Biochemist: The target is the sulfur carrier protein TusA from Gammaproteobacteria.

Its sequence is: MTNPEHKLDARGLLCPEPVMLLHKSVRRMQEGEELEILATDPSTQRDIPKFCDFLGHTLIMQEVRDDVYIYRLRKGM

The starting minibinder is: GLEDEDLDAEVEVIIMPLESPKGPYLLVIIEDDNGNDYFYKAESKKPLIGFSNSKMRMTFKEAIKLAEELVKKVQ

All structures and binding effects discussed here are predicted by computation, and none is measured.

What does changing the binder's asparagine 53 to leucine do?

Structural biologist: The predicted effect is neutral, so the starting design remains the parent. Either side chain at this loop position rests against the target's Phe54, while the binder's Ile14 loses touch with that ring. Extra hydrophobicity here seems to add little.

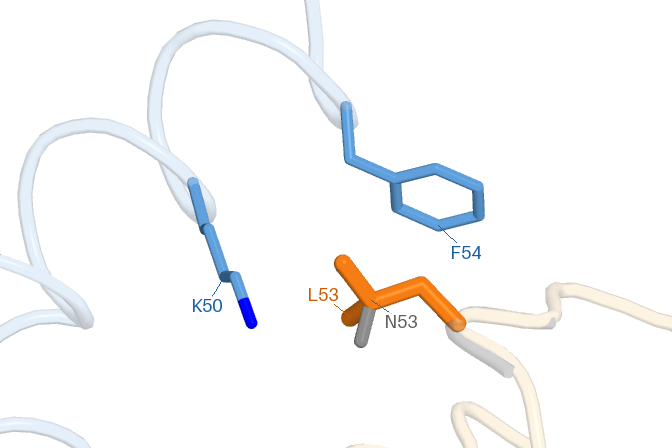
Asparagine 53 to leucine, with the old side chain in gray, the new one in orange, and target Lys50 and Phe54 in blue. The close-ups each come from a single predicted structure, whose polar contacts are dashed; the text counts only contacts that most of the models share.

Biochemist: What about glutamate 31 to aspartate, together with aspartate 32 to threonine?

Structural biologist: The predicted effect is strongly negative. In the parent's second strand, Glu31 hydrogen-bonds to target His23 and forms a salt bridge with target Arg27, which also has a backbone hydrogen bond with binder Asp32. The mutant cannot be placed reliably on TusA, and this pair alone doesn't tell us which replacement is responsible.

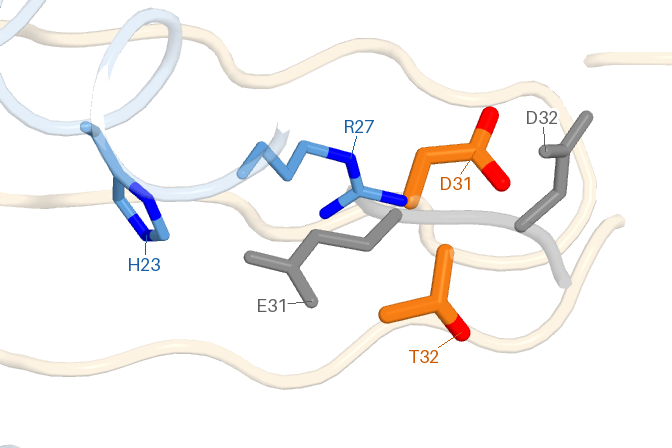
Glutamate 31 to aspartate and aspartate 32 to threonine, with target His23 and Arg27.

Biochemist: And leucine 18 to lysine with aspartate 37 to alanine?

Structural biologist: That has a large negative predicted effect, with no dependable binding mode. The parent's Leu18, on the first strand, sits against target Cys15, Pro16, Val19 and Asp47, and its Asp37, on the third, pairs with target Arg27. Putting a charge into a mostly nonpolar patch could be costly, as could losing the salt bridge.

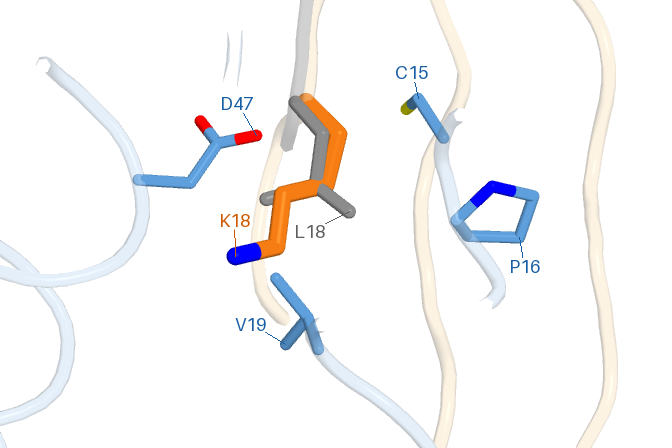
Leucine 18 to lysine, overlaid on the parent's pose, with target Cys15, Pro16, Val19 and Asp47.

Biochemist: How does glutamate 31 to aspartate fare alone?

Structural biologist: Its predicted effect is strongly negative, and the complex is again uncertain, so the threonine isn't needed for that loss. Aspartate keeps the charge but is one methylene shorter, which may leave its carboxylate awkwardly placed beside target His23 and Arg27.

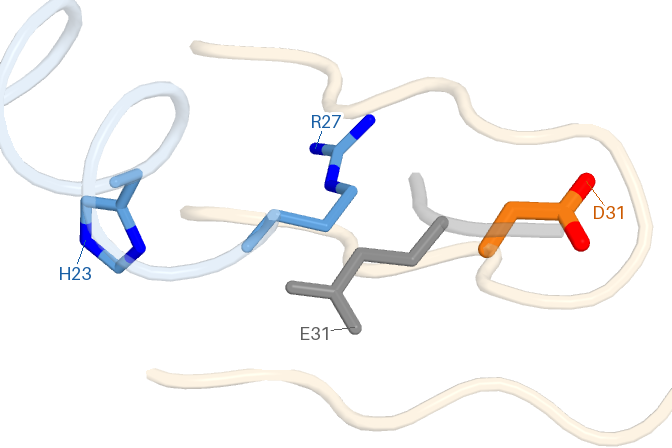
Glutamate 31 to aspartate, beside target His23 and Arg27.

Biochemist: What happens with leucine 18 to tyrosine and serine 54 to valine?

Structural biologist: The prediction is essentially unchanged, and the parent stays. Binder Tyr18 keeps target Val19 and Asp47 but trades Cys15 and Pro16 for Lys50 and a hydrogen bond to His23. The binder's Ile14 and Met16 also change partners, so gains and losses may cancel. Its residue 54, on the fourth strand, only grazes target Phe54 either way.

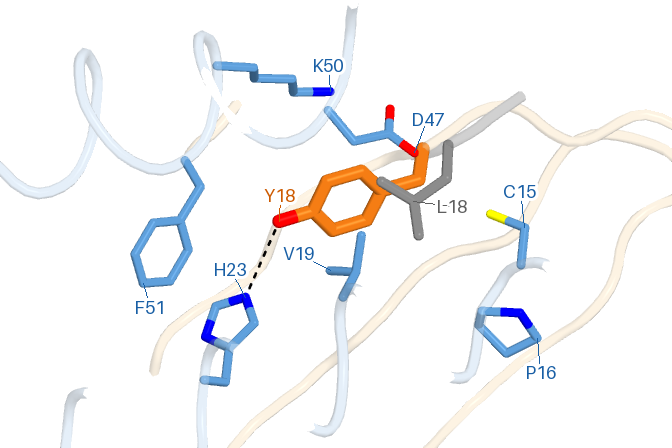
Leucine 18 to tyrosine, among target residues including Pro16, Val19, His23, Asp47 and Lys50.

Biochemist: And asparagine 36 to aspartate with lysine 55 to alanine?

Structural biologist: The predicted effect is neutral, and neither is kept. Binder residue 36 retains its backbone hydrogen bond to target Arg27, which probably depends little on the side chain. Binder Lys55 only brushes target Phe54 and Leu55, so alanine has little to lose.

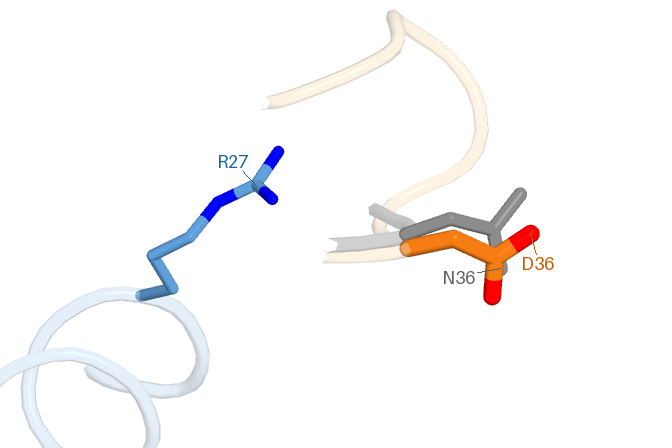
Asparagine 36 to aspartate, next to target Arg27.

Biochemist: What about asparagine 53 to aspartate?

Structural biologist: The predicted effect is positive, and this mutant becomes the parent. Binder Asp53 still lies against target Phe54 and adds a salt bridge to Lys50, while binder Phe39 picks up target His23. The likely benefit is a complementary charge with almost no change in shape, which leucine could not offer.

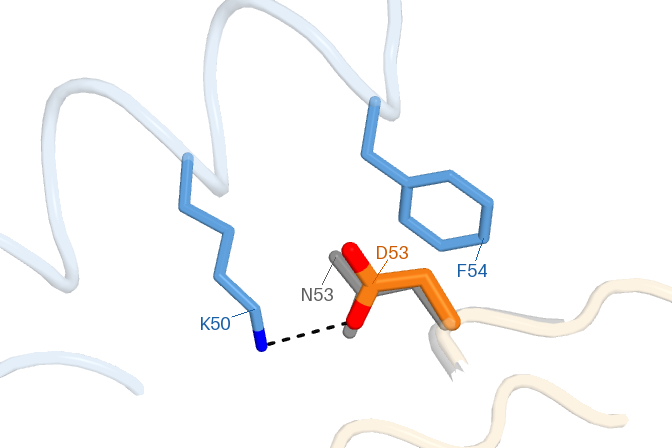
Asparagine 53 to aspartate, with target Lys50 and Phe54.

Biochemist: And serine 54 to glutamate?

Structural biologist: There is no appreciable predicted effect, so serine stays. Glutamate, like serine and valine, merely skims the target's Phe54, and its charge finds no new partner.

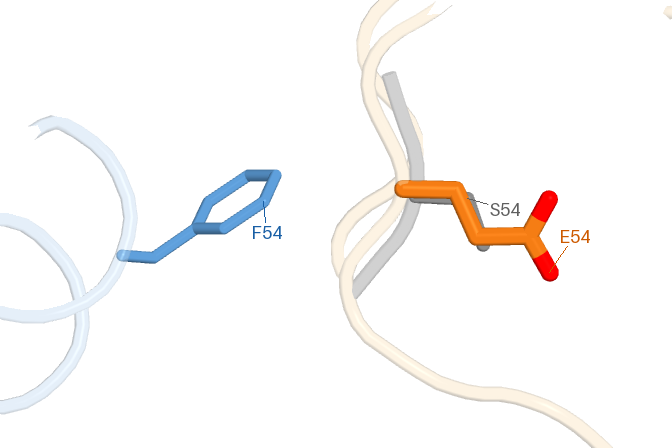
Binder serine 54 to glutamate, near target Phe54.

Biochemist: What comes of aspartate 37 to tyrosine with aspartate 53 to leucine?

Structural biologist: A strongly negative predicted effect, with no trustworthy placement of the binder. The pair removes the carboxylates that bridge to target Arg27 and Lys50. Leucine 53 was tolerated earlier, which casts some suspicion on the bulky tyrosine, but their shares cannot be separated.

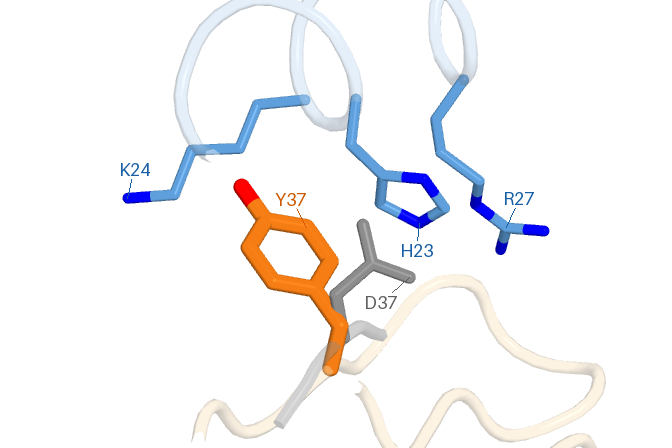
Aspartate 37 to tyrosine, with target His23, Lys24 and Arg27.

Biochemist: How about isoleucine 29 to arginine and glutamate 31 to asparagine?

Structural biologist: Together their predicted effect is strongly negative. Binder Arg29, on the second strand, keeps isoleucine's contact with target His23 and adds a hydrogen bond, but brings a positive charge close to target Arg27. Binder Asn31 loses glutamate's bonds to both residues. Repulsion where there had been attraction is a plausible explanation.

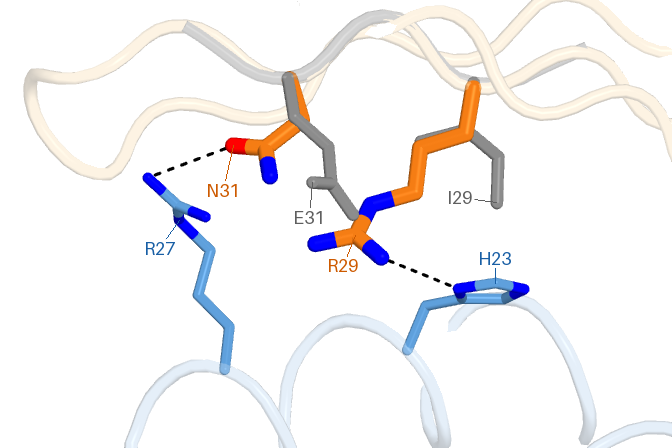
Isoleucine 29 to arginine and glutamate 31 to asparagine, with target His23 and Arg27.

Biochemist: And leucine 18 to isoleucine with aspartate 37 to isoleucine?

Structural biologist: The predicted effect is negative and large, and no clear complex emerges. Branching near the backbone may fit poorly against target Pro16 and Val19, and binder Ile37 cannot form a salt bridge with target Arg27. Either could matter.

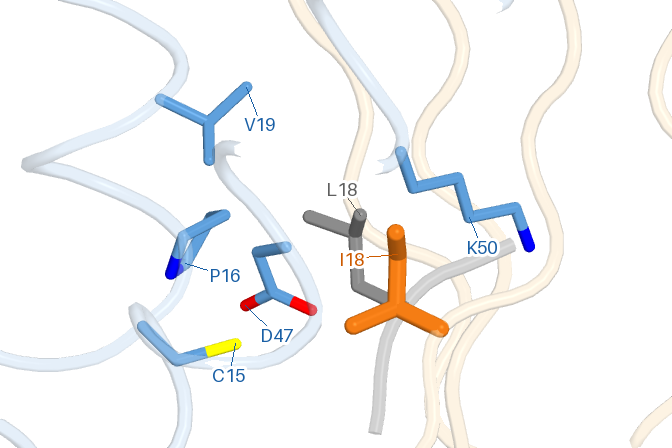
Leucine 18 to isoleucine, with target Cys15, Pro16, Val19, Asp47 and Lys50.

Biochemist: What does glutamate 31 to aspartate do in the parent carrying Asp53?

Structural biologist: Once more the predicted effect is strongly negative, leaving the binder's position unresolved. The added salt bridge to target Lys50 apparently cannot make up for a shortened acidic side chain near His23 and Arg27.

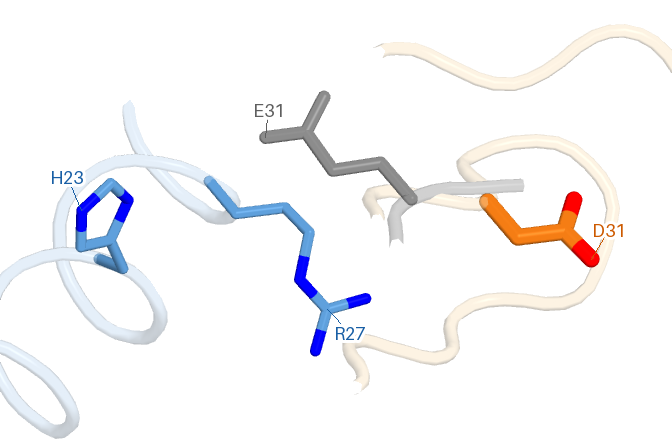
Glutamate 31 to aspartate, shown with target His23 and Arg27.

Biochemist: What about leucine 18 to tyrosine with aspartate 37 to serine?

Structural biologist: The predicted effect is neutral, and the parent is retained. Binder Tyr18 again exchanges target Cys15 and Pro16 for Lys50. Binder Ser37 hardly reaches target Arg27, and binder Glu19 swaps its salt bridge with target Arg46 for a backbone hydrogen bond. So the bridge from position 37 is dispensable here, and its loss alone may not explain the earlier setbacks.

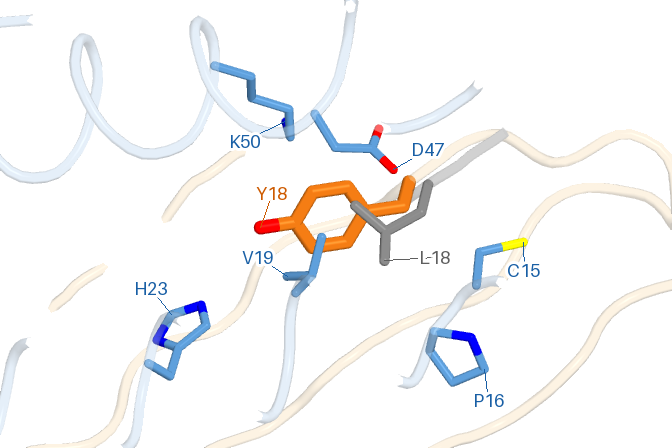
Leucine 18 to tyrosine, with target Cys15, Pro16, Val19, His23, Asp47 and Lys50.

Biochemist: And serine 54 to phenylalanine?

Structural biologist: Its predicted effect is strongly negative, with no convincing arrangement on the target. Serine's marginal contact with target Phe54 doesn't explain this. Since valine and glutamate are tolerated, the ring may be too bulky for this spot.

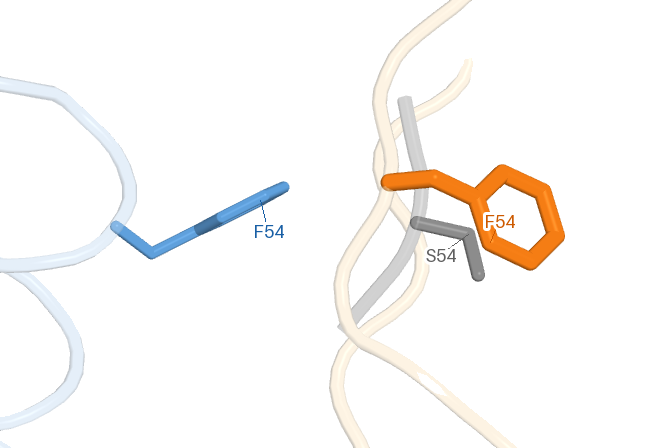
Binder serine 54 to phenylalanine, beside target Phe54.

Biochemist: What does lysine 41 to alanine do?

Structural biologist: It is neutral in the prediction and isn't carried forward. Lys41, on the binder's third strand, lies against target Pro16 and Met20 and forms a salt bridge with Glu17. Alanine keeps only a faint contact with Pro16, suggesting that lysine's interactions bring little net benefit.

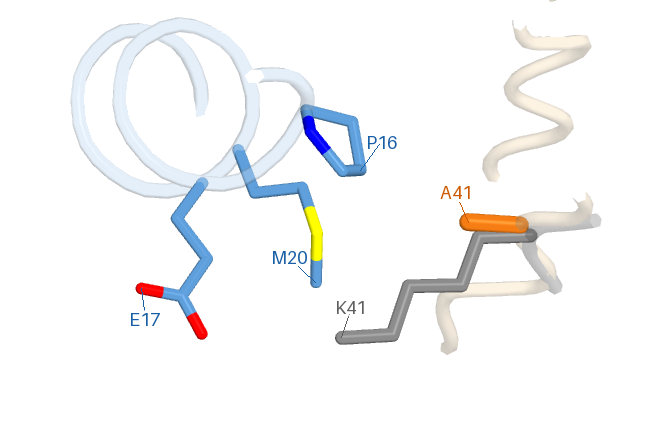
Lysine 41 to alanine, with target Pro16, Glu17 and Met20.

Biochemist: And glutamate 31 to alanine with lysine 41 to tyrosine?

Structural biologist: The predicted effect is strongly positive, making this the new parent. Binder Ala31 gives up the bonds to target His23 and Arg27, while binder Tyr41 rests on target Pro16 without lysine's contacts to Met20 and Glu17. Elsewhere, binder Leu18 shifts from target Cys15 and Pro16 toward Lys50, and binder Pro21 meets target Pro42. Binder Glu19 loses its bridge to target Arg46 but gains a backbone hydrogen bond to Asp47.

Aromatic rings often stack well on proline, though neither replacement can take the credit alone. Glutamate 31 is evidently dispensable in this setting, so aspartate's problem may be a misplaced charge or its poor fit in a strand.

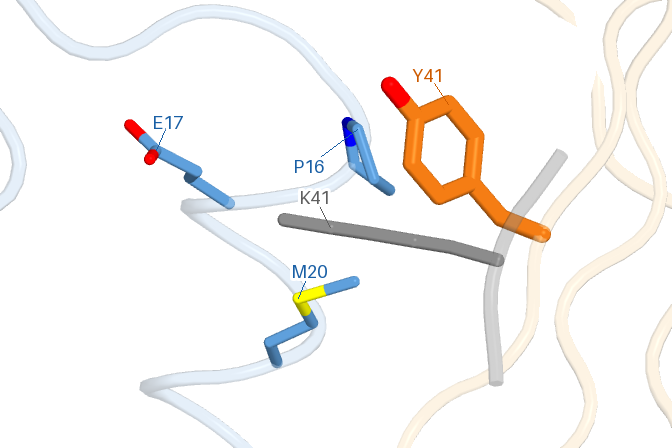
Lysine 41 to tyrosine, with target Pro16, Glu17 and Met20.

Biochemist: How does glutamate 19 to serine fare?

Structural biologist: The predicted effect is neutral, so glutamate stays. Both residues make the same backbone hydrogen bond from the binder's first strand to target Asp47, which probably explains the indifference.

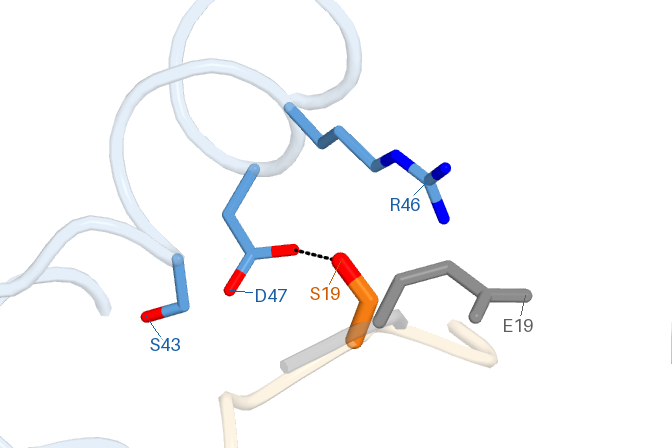
Glutamate 19 to serine, with target Ser43, Arg46 and Asp47.

Biochemist: What about tyrosine 25 to valine?

Structural biologist: This has a positive predicted effect, and the mutant takes over as parent. On the binder's second strand, valine keeps the contacts with target Cys15 and Pro16 but drops tyrosine's hydrogen bond to Asp47. Binder Leu18 returns to target Cys15 and Pro16, and binder Leu27 also reaches that proline. The smaller side chain may let these leucines settle closer, outweighing losses such as binder Glu19's backbone bond to target Asp47.

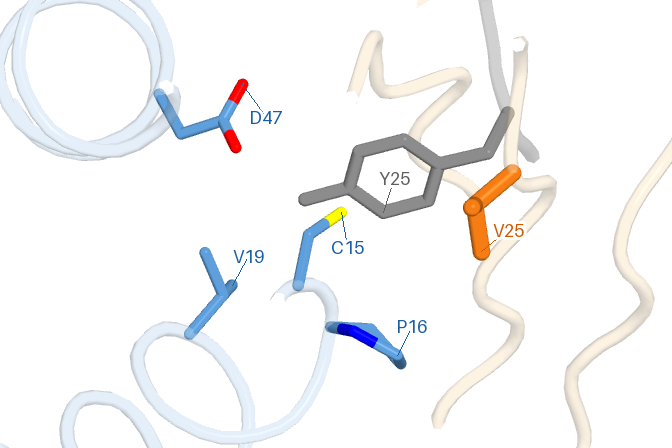
Tyrosine 25 to valine, with target Cys15, Pro16, Val19 and Asp47.

Biochemist: And leucine 27 to glycine?

Structural biologist: The predicted effect is strongly negative, and the binder has no well-defined position. The parent's Leu27 covers target Pro16, Val19 and Met20. Glycine removes that nonpolar surface and may also loosen the second strand.

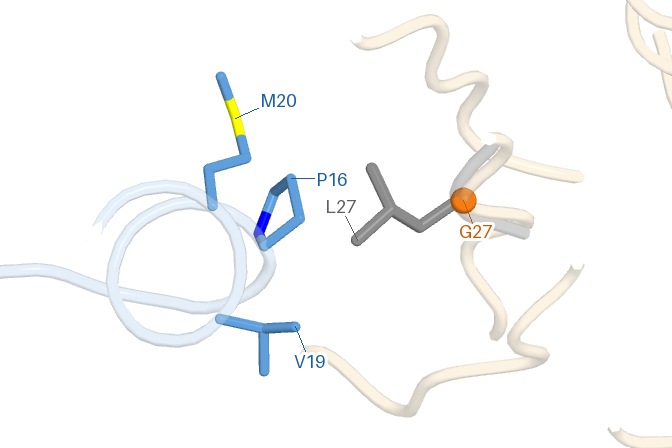
Leucine 27 to glycine, with target Pro16, Val19 and Met20.

Biochemist: Which design comes out best overall?

Structural biologist: The one carrying tyrosine 25 to valine, glutamate 31 to alanine, lysine 41 to tyrosine and asparagine 53 to aspartate. Relative to the start, the predicted effect is strongly positive, and the interface is modelled with confidence.

Its sequence is: GLEDEDLDAEVEVIIMPLESPKGPVLLVIIADDNGNDYFYYAESKKPLIGFSDSKMRMTFKEAIKLAEELVKKVQ

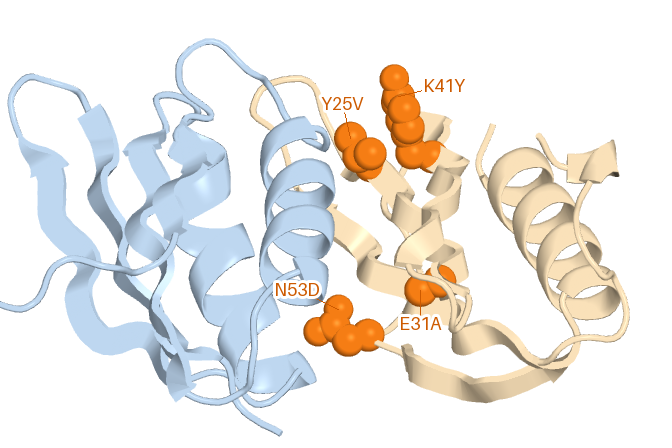
The whole final complex, with the target in pale blue, the binder in pale orange, and side chains that differ from the start as orange spheres.

Biochemist: So what does TusA want from a binder?

Structural biologist: The predictions favor nonpolar cover over the target's Cys15, Pro16, Val19 and Met20. The binder supplies it with Leu18, Leu27, a compact Val25, and aromatic Phe39 and Tyr41, although that tyrosine's benefit is seen only alongside Ala31. Binder Met16 extends the cover to target Lys50 and Phe51, and binder Ile29 to target His23.

Around that patch, they favor acids facing the target's basic residues, most clearly binder Asp53 against target Lys50. Binder Asp37 pairs with target Arg27, though serine is tolerated there alongside Tyr18. Binder positions 17, 19, 32 and 36 contribute backbone hydrogen bonds, and the side-chain replacements tried at 19 and 36 make little difference.

The predictions disfavor aspartate at binder position 31, glycine at 27 and phenylalanine at 54. Lysine or isoleucine at 18 and arginine at 29 also look risky, but that evidence comes only from paired replacements. Overall, a close nonpolar fit and well-placed charges seem to matter more than keeping every salt bridge.